How does a small protein hold on to a surface that is oily in one place and charged right next door? That was the problem on UPF0235 protein Dthio_PD3098 from Desulfonatronospira, where a strand bearing tryptophan and isoleucine lay beside a cluster of lysines and arginine. All the structures and binding effects here came from computation, and none was measured.

The target's sequence was: MQADELIMPLRGQGLIRYSDTCMQFLERLDPETWILRVVLKPGADRDEVLGIHAGRLKISVKAPPVDGKANKALCIFLSRSLGIRKKQVWIQRGLQSRNKDLIVSGVAGTVFNALKHVQ

The starting binder, 75 residues long, was: GYHYPEIDGKPQAARDKETGKIYYLDKNGNWVEFHKKRAEEQARLLGVKDPKQRKALLDYMLMMLDLDEEDDEDQ

A model of the two together, with the target as the first chain:
């Protein structure tokens, strides 16, 4: 009862549900520091959370995947979505990869609920 | 404390959380402060050998300095 079905439209059955506590894309380093696991889709029509893919939060950005532009757009998008400063978001791994691990610092875990409850 | 990106599982840059200064690991294994206005000169001193990784690391350090400036302007 994991991940992918949180994002997919229900086909009128509505009976298969996911655990609300499943945050596969988060790892806690300490009470206020987290690793956010992302898969980035650059060159998209808009910046948005697309759901969960293979244990990573799938995020699209309009910026192209050149000269660090997509990385910058991702950091800005996350800071705005989480309501935090841009300096609180760091790419730890995946500078040249669509699969990225970002450090998010100075926040409690409840901040990440903003990424699950897109209206 | 420091936050640093890893390339091939090895830290290649670091940021001092108190000062915001960014450091890179040079060819001799020394940590050297990165300066935006000397970026072209310092890019040649990076310890990272692979050209694509060197560019990615350089772009990252520049991006991080720009993002810090943007946050300061909001205050």

The binder set its first strand against the target's Trp90 to Arg93, and its second helix ran from the target's Gln96 toward Lys86. Each variant was built on the running best and compared with it.

We begin with leucine 67 to arginine, in that helix. Predicted affinity was lower. The leucine had nestled against the target's Lys72, Ile76 and Lys86, and the variant could not be placed reliably. A positive charge between lysines was probably a poor replacement for a hydrocarbon.

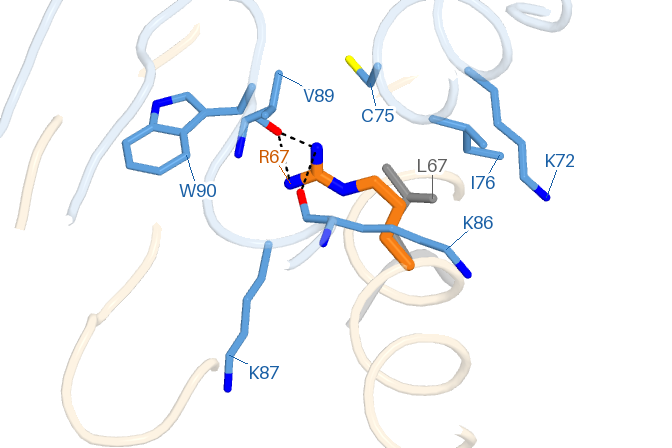
Leucine 67 to arginine near the target's Lys72, Ile76 and Lys86, with the old side chain gray, the new one orange and target residues blue. Each close-up shows one of several predicted models, with close polar atoms joined by dashes; the discussion ignores those that don't recur across predictions.

With tyrosine 4 to aspartate, in the first strand, predicted affinity was higher, and this became the running best. Both side chains only grazed the target's Gln92. The binder's Lys17 gained a salt bridge to the target's Asp30, while its His3, Lys52 and Lys55 lost contacts with the target's Trp90, Gln96 and Asp67, respectively. These exchanges did not explain the gain.

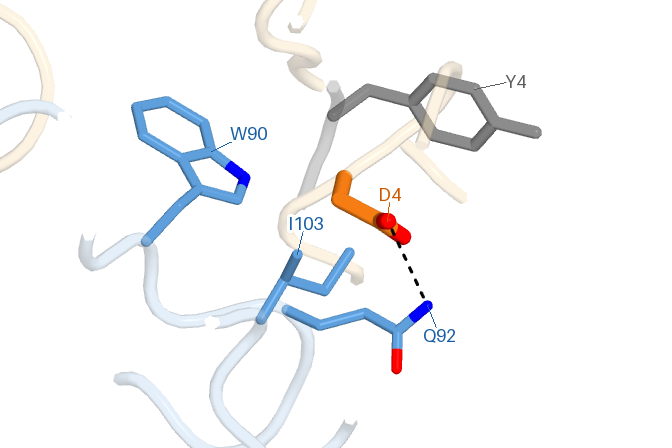
Tyrosine 4 to aspartate, with the target's Trp90, Gln92 and Ile103.

Arginine 15 to isoleucine, in the second strand, gave much lower predicted affinity. The arginine had lain against the target's Lys87 and Trp90, and no convincing complex emerged without it. A short, branched side chain perhaps lacked the reach and polar tip needed there.

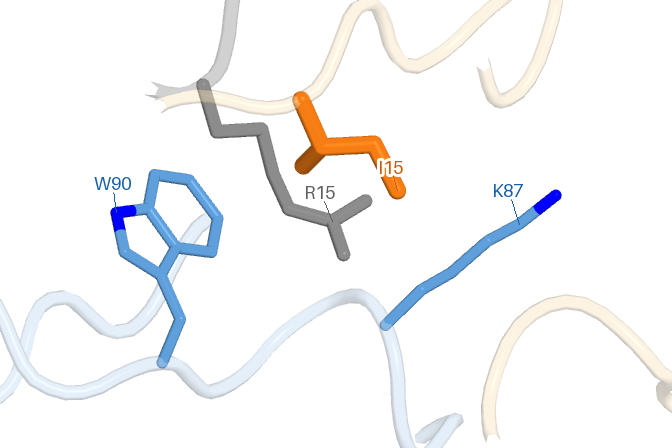
Arginine 15 to isoleucine, beside the target's Lys87 and Trp90.

Glutamate 40 to lysine left predicted affinity about the same. Neither residue, in the binder's first helix, kept steady contact with the target, which likely made the charge reversal harmless.

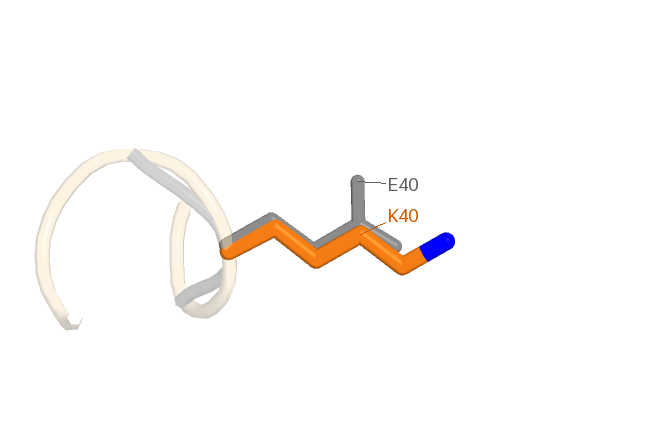
Glutamate 40 to lysine, with no target residue close enough to draw.

For aspartate 71 to tyrosine, predicted affinity was far lower. Near the end of the second helix, the aspartate had touched the target's Arg85 and Lys86 and hydrogen-bonded to the backbone of Lys86 and Lys87. The variant's binding mode was uncertain, but a broad, rigid ring may have fitted that loop badly.

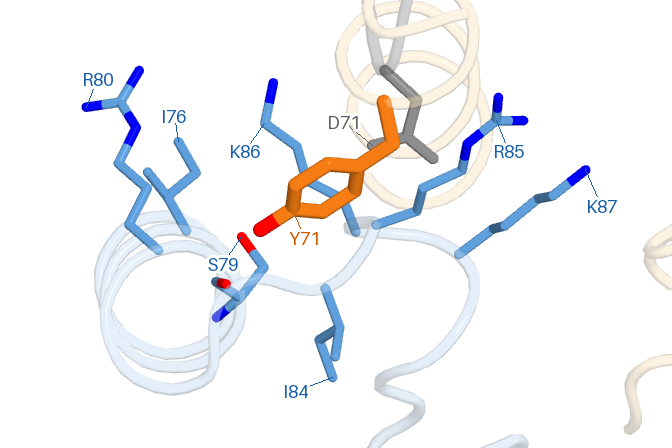
Aspartate 71 to tyrosine, laid onto the earlier pose, near the target's Arg85, Lys86 and Lys87.

Next came arginine 15 to glutamate, isoleucine 22 to valine and leucine 57 to tyrosine. Predicted affinity was much lower. The original Arg15 and third-strand Ile22 had both leaned on the target's Trp90, while Leu57, in the second helix, just brushed its Leu95. Disturbing the tryptophan's neighbors was a plausible cause, though with no dependable structure and simultaneous changes, none could be singled out.

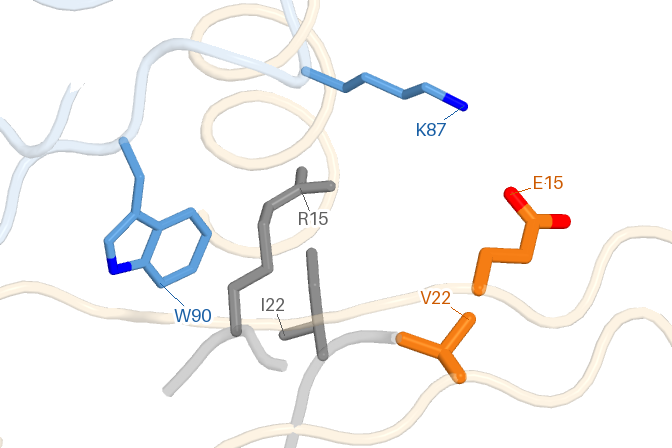
Arginine 15 to glutamate and isoleucine 22 to valine, laid onto the earlier pose, with the target's Lys87 and Trp90.

Glutamate 70 to tryptophan also made predicted affinity far lower. This second-helix glutamate had formed a salt bridge with the target's Lys86. A bulky, neutral indole could not supply that pairing, which may be why the variant found no settled position.

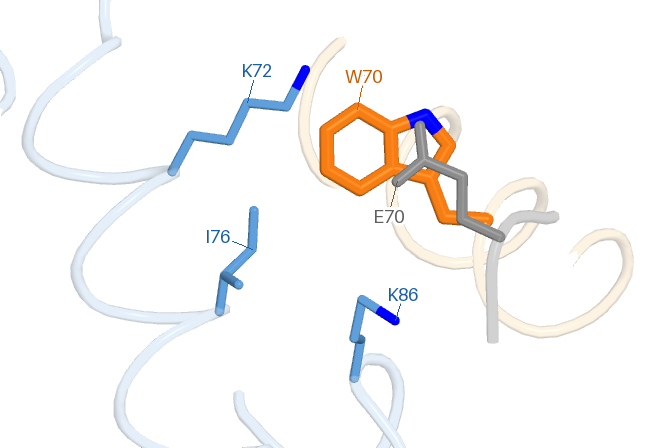
Glutamate 70 to tryptophan, near the target's Lys72, Ile76 and Lys86.

Another variant combined proline 5 to phenylalanine, glutamate 6 to serine and alanine 56 to serine, and its predicted affinity was much lower. In the first strand, Pro5 had made no lasting contact and Glu6 had touched the target's Arg93. The helical Ala56 had rested on the target's Gln96. The new complex was too uncertain to reveal which substitution mattered.

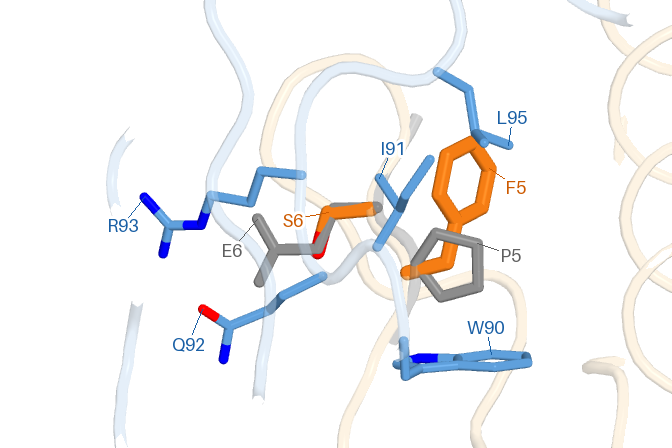
Proline 5 to phenylalanine and glutamate 6 to serine, laid onto the earlier pose, along the target's Trp90 to Arg93 and Leu95.

With glycine 1 to serine, aspartate 4 to alanine and aspartate 71 to alanine, predicted affinity was again far lower. The terminal Gly1 and Asp4 had hardly engaged the target, so the loss of Asp71's hydrogen bonds was a suspect. However, no reliable arrangement emerged, and the variant also removed the helpful aspartate at position 4.

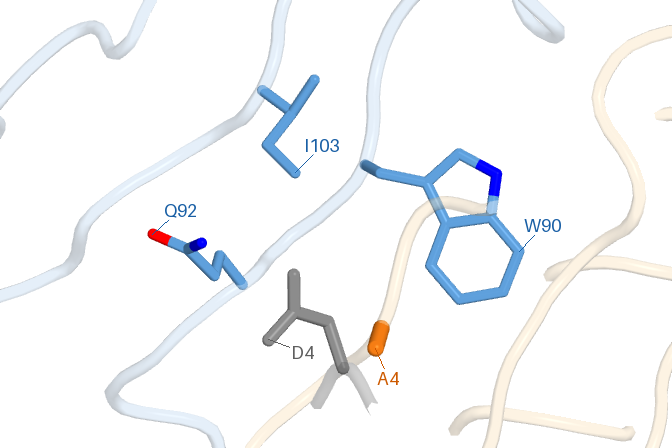
Aspartate 4 to alanine, with the target's Trp90, Gln92 and Ile103.

Isoleucine 22 to aspartate, glutamine 53 to glutamate and leucine 67 to glutamine together gave much lower predicted affinity, with no trustworthy placement. Gln53, in the second helix, had only skimmed the target's Gln96, but Ile22 had packed against its Trp90 and Leu67 against its Ile76 and nearby lysines. Making those hydrophobic contacts polar probably hurt, although their shares could not be separated.

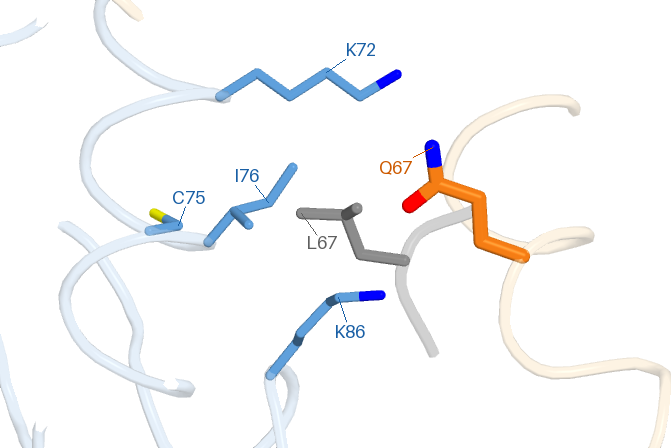
Leucine 67 to glutamine, laid onto the earlier pose, among the target's Lys72, Cys75, Ile76 and Lys86.

Then came proline 5 to leucine, alanine 56 to leucine and aspartate 71 to glutamate. Predicted affinity was far higher, and all three were carried forward. Leu5 reached the target's Trp90 and Leu95, where proline had no steady partner. Leu56 added Leu95 to its contact with the target's Gln96. Glu71 gained a salt bridge to the target's Arg85 and kept the backbone hydrogen bond to Lys86, though not to Lys87.

Elsewhere, the binder's His3 gained packing on the target's Trp90 and Ile103 and a backbone hydrogen bond to Trp90, while its Lys17 lost the salt bridge. A better-seated first strand may have helped, but the credit belonged to the set.

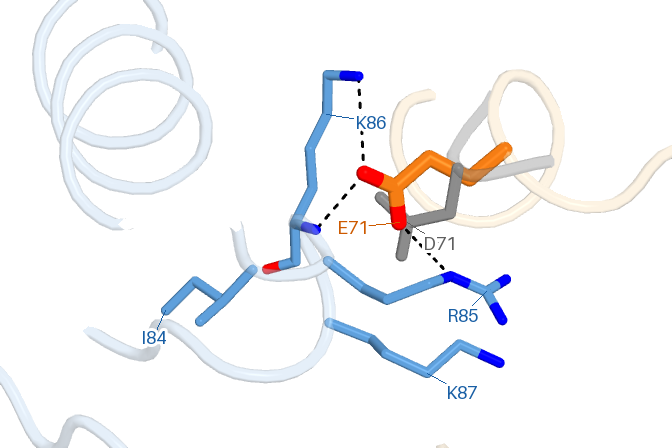
Aspartate 71 to glutamate, beside the target's Arg85, Lys86 and Lys87.

Arginine 15 to isoleucine returned on this new background, and predicted affinity was lower. Here the arginine had hydrogen-bonded to the backbone of the target's Lys87 and Val89 and packed against Lys87 and Trp90. Isoleucine kept only the tryptophan contact, suggesting that hydrophobic packing did just part of arginine's job.

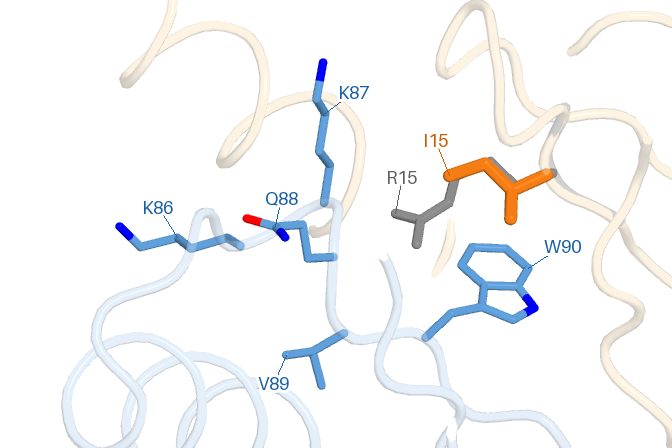
Arginine 15 to isoleucine, facing the target's Lys86 through Trp90.

Predicted affinity was essentially unchanged by leucine 56 to phenylalanine, so leucine stayed. The ring met the same target residues, Leu95 and Gln96, while the binder's Gln53 lost its hydrogen bond to Gln96. Extra bulk apparently bought nothing.

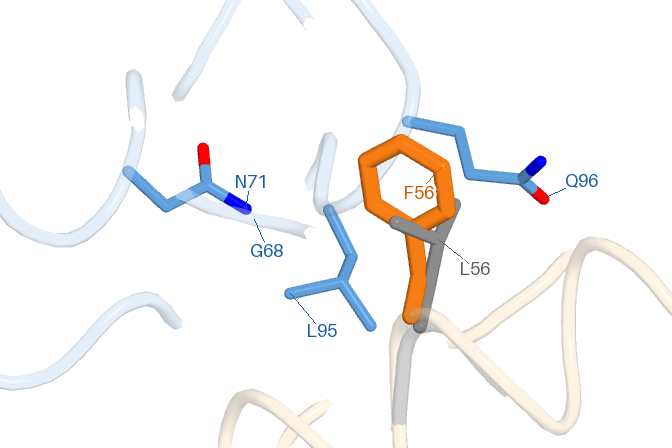
Leucine 56 to phenylalanine, near the target's Leu95 and Gln96.

Leucine 56 to alanine gave higher predicted affinity and became the running best. The restored alanine still touched the target's Leu95 and Gln96. The binder's Gln53 lost its contacts with Gln96, but its Lys52 regained a backbone hydrogen bond to that residue, perhaps because a small side chain let the helix settle. The earlier large gain therefore probably came from position 5, position 71 or both.

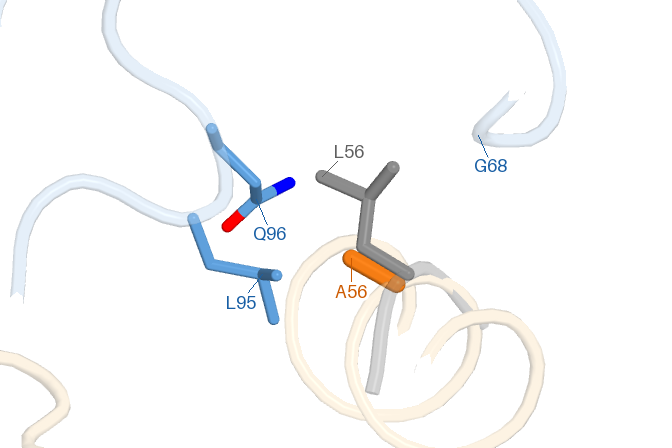
Leucine 56 to alanine, with the target's Gly68, Leu95 and Gln96.

After glutamate 6 to lysine, predicted affinity was about level, and glutamate was retained. A salt bridge with the target's Arg93 gave way to neighboring positive charges, yet the packing on Arg93 and the main-chain hydrogen bond with the target's Gln92 survived. Strand pairing seemed to matter more than charge.

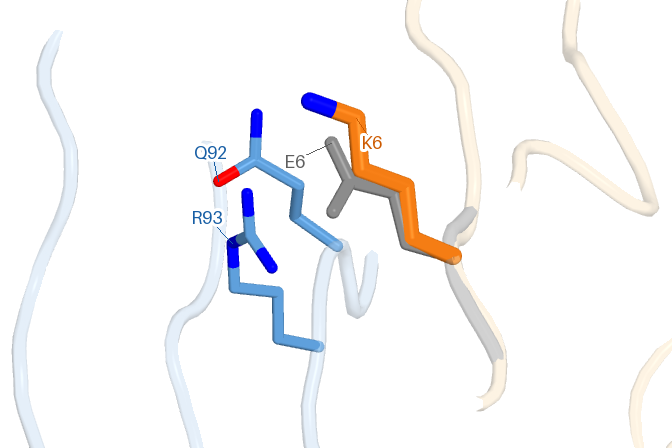
Glutamate 6 to lysine, beside the target's Gln92 and Arg93.

Glutamate 71 to arginine likewise left predicted affinity near that of the running best, which stood. The packing and backbone hydrogen bonds along the target's Arg85 to Lys87 disappeared, leaving a like charge near Arg85. The contacts did not explain this tolerance, but an acid was evidently not essential on this background.

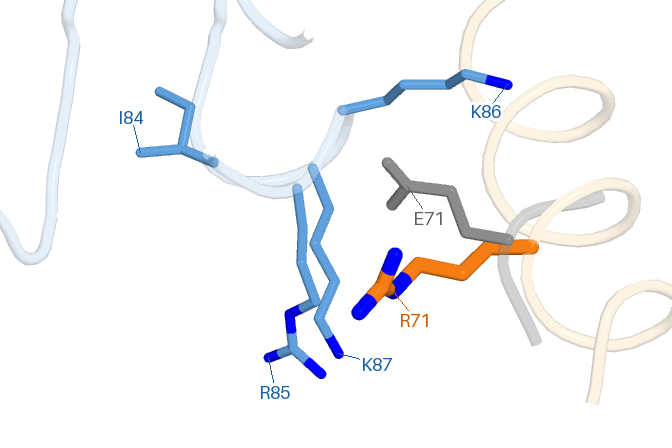
Glutamate 71 to arginine, near the target's Arg85, Lys86 and Lys87.

Aspartate 68 to proline made predicted affinity much lower. The aspartate had scarcely met the target's Lys87, yet the variant yielded no credible complex. Proline lacks a backbone amide hydrogen and probably distorted the second helix right beside Leu67.

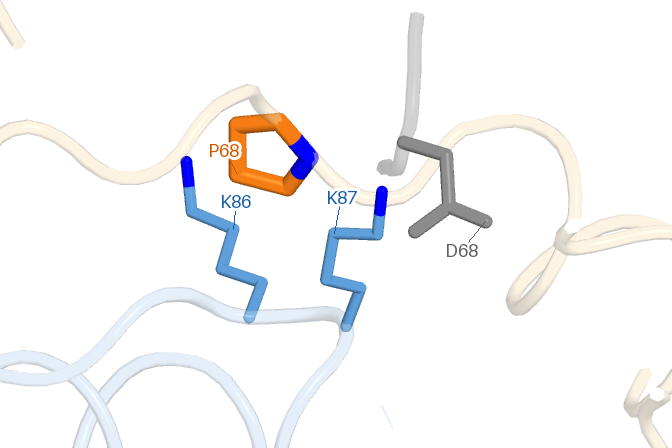
Aspartate 68 to proline, laid onto the earlier pose, near the target's Lys86 and Lys87.

With leucine 5 to histidine, predicted affinity was far lower. Histidine still touched the target's Trp90 and Leu95, added packing on Gln92 and hydrogen-bonded to the backbone of Ile91 and Gln92, while the binder's Lys52 lost its bond to the target's Gln96. Those extra contacts may not have repaid the cost of burying a polar ring in an oily spot.

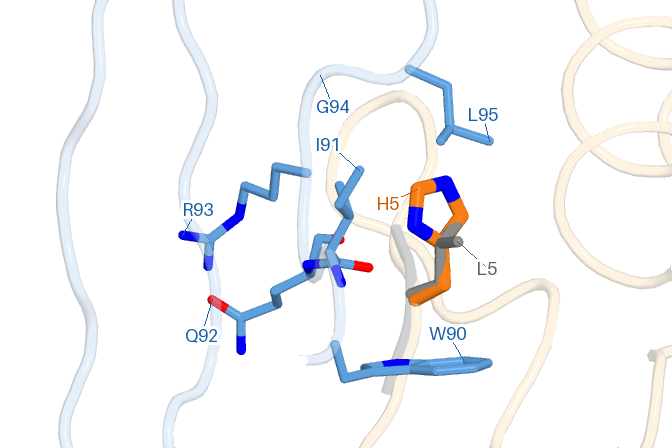
Leucine 5 to histidine, along the target's Trp90 through Leu95.

The best design overall thus carried tyrosine 4 to aspartate, proline 5 to leucine and aspartate 71 to glutamate. Its modelled interface was confident, and its predicted affinity was far higher than that of the start.

Its sequence was: GYHDLEIDGKPQAARDKETGKIYYLDKNGNWVEFHKKRAEEQARLLGVKDPKQRKALLDYMLMMLDLDEEEDEDQ

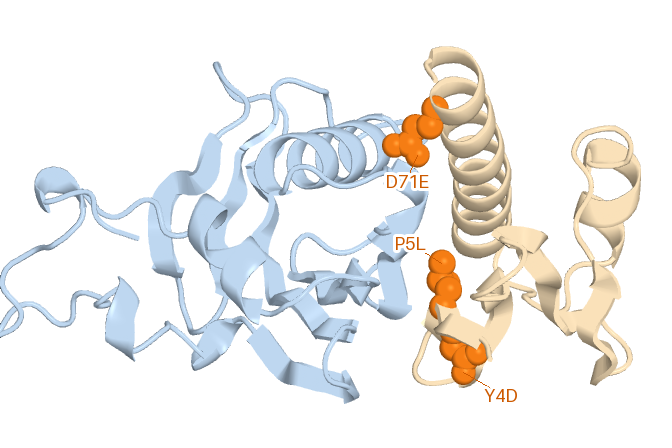
The final complex, with the target pale blue, the binder pale orange and side chains that differ from the start as orange spheres.

So what did this target want? The predictions favored a strand hydrogen-bonded along its Trp90 to Gln92, with the binder's Leu5 against Trp90 and Leu95. The binder's His3, Ile22, Tyr60 and Met64 also surrounded that tryptophan, though none was tested alone. Arg15 supplied a long side chain able both to pack and to bond to the target's backbone. On the helix, the predictions favored a small alanine at 56, a hydrophobic leucine at 67 and glutamate rather than tryptophan at 70.

Aspartate was preferred to tyrosine at binder position 4, for unclear reasons, and charge mattered little at 6, 40 and, in the improved design, 71. The predictions argued against histidine at 5, isoleucine at 15, arginine at 67, tyrosine at 71 and a proline at 68, inside the binding helix.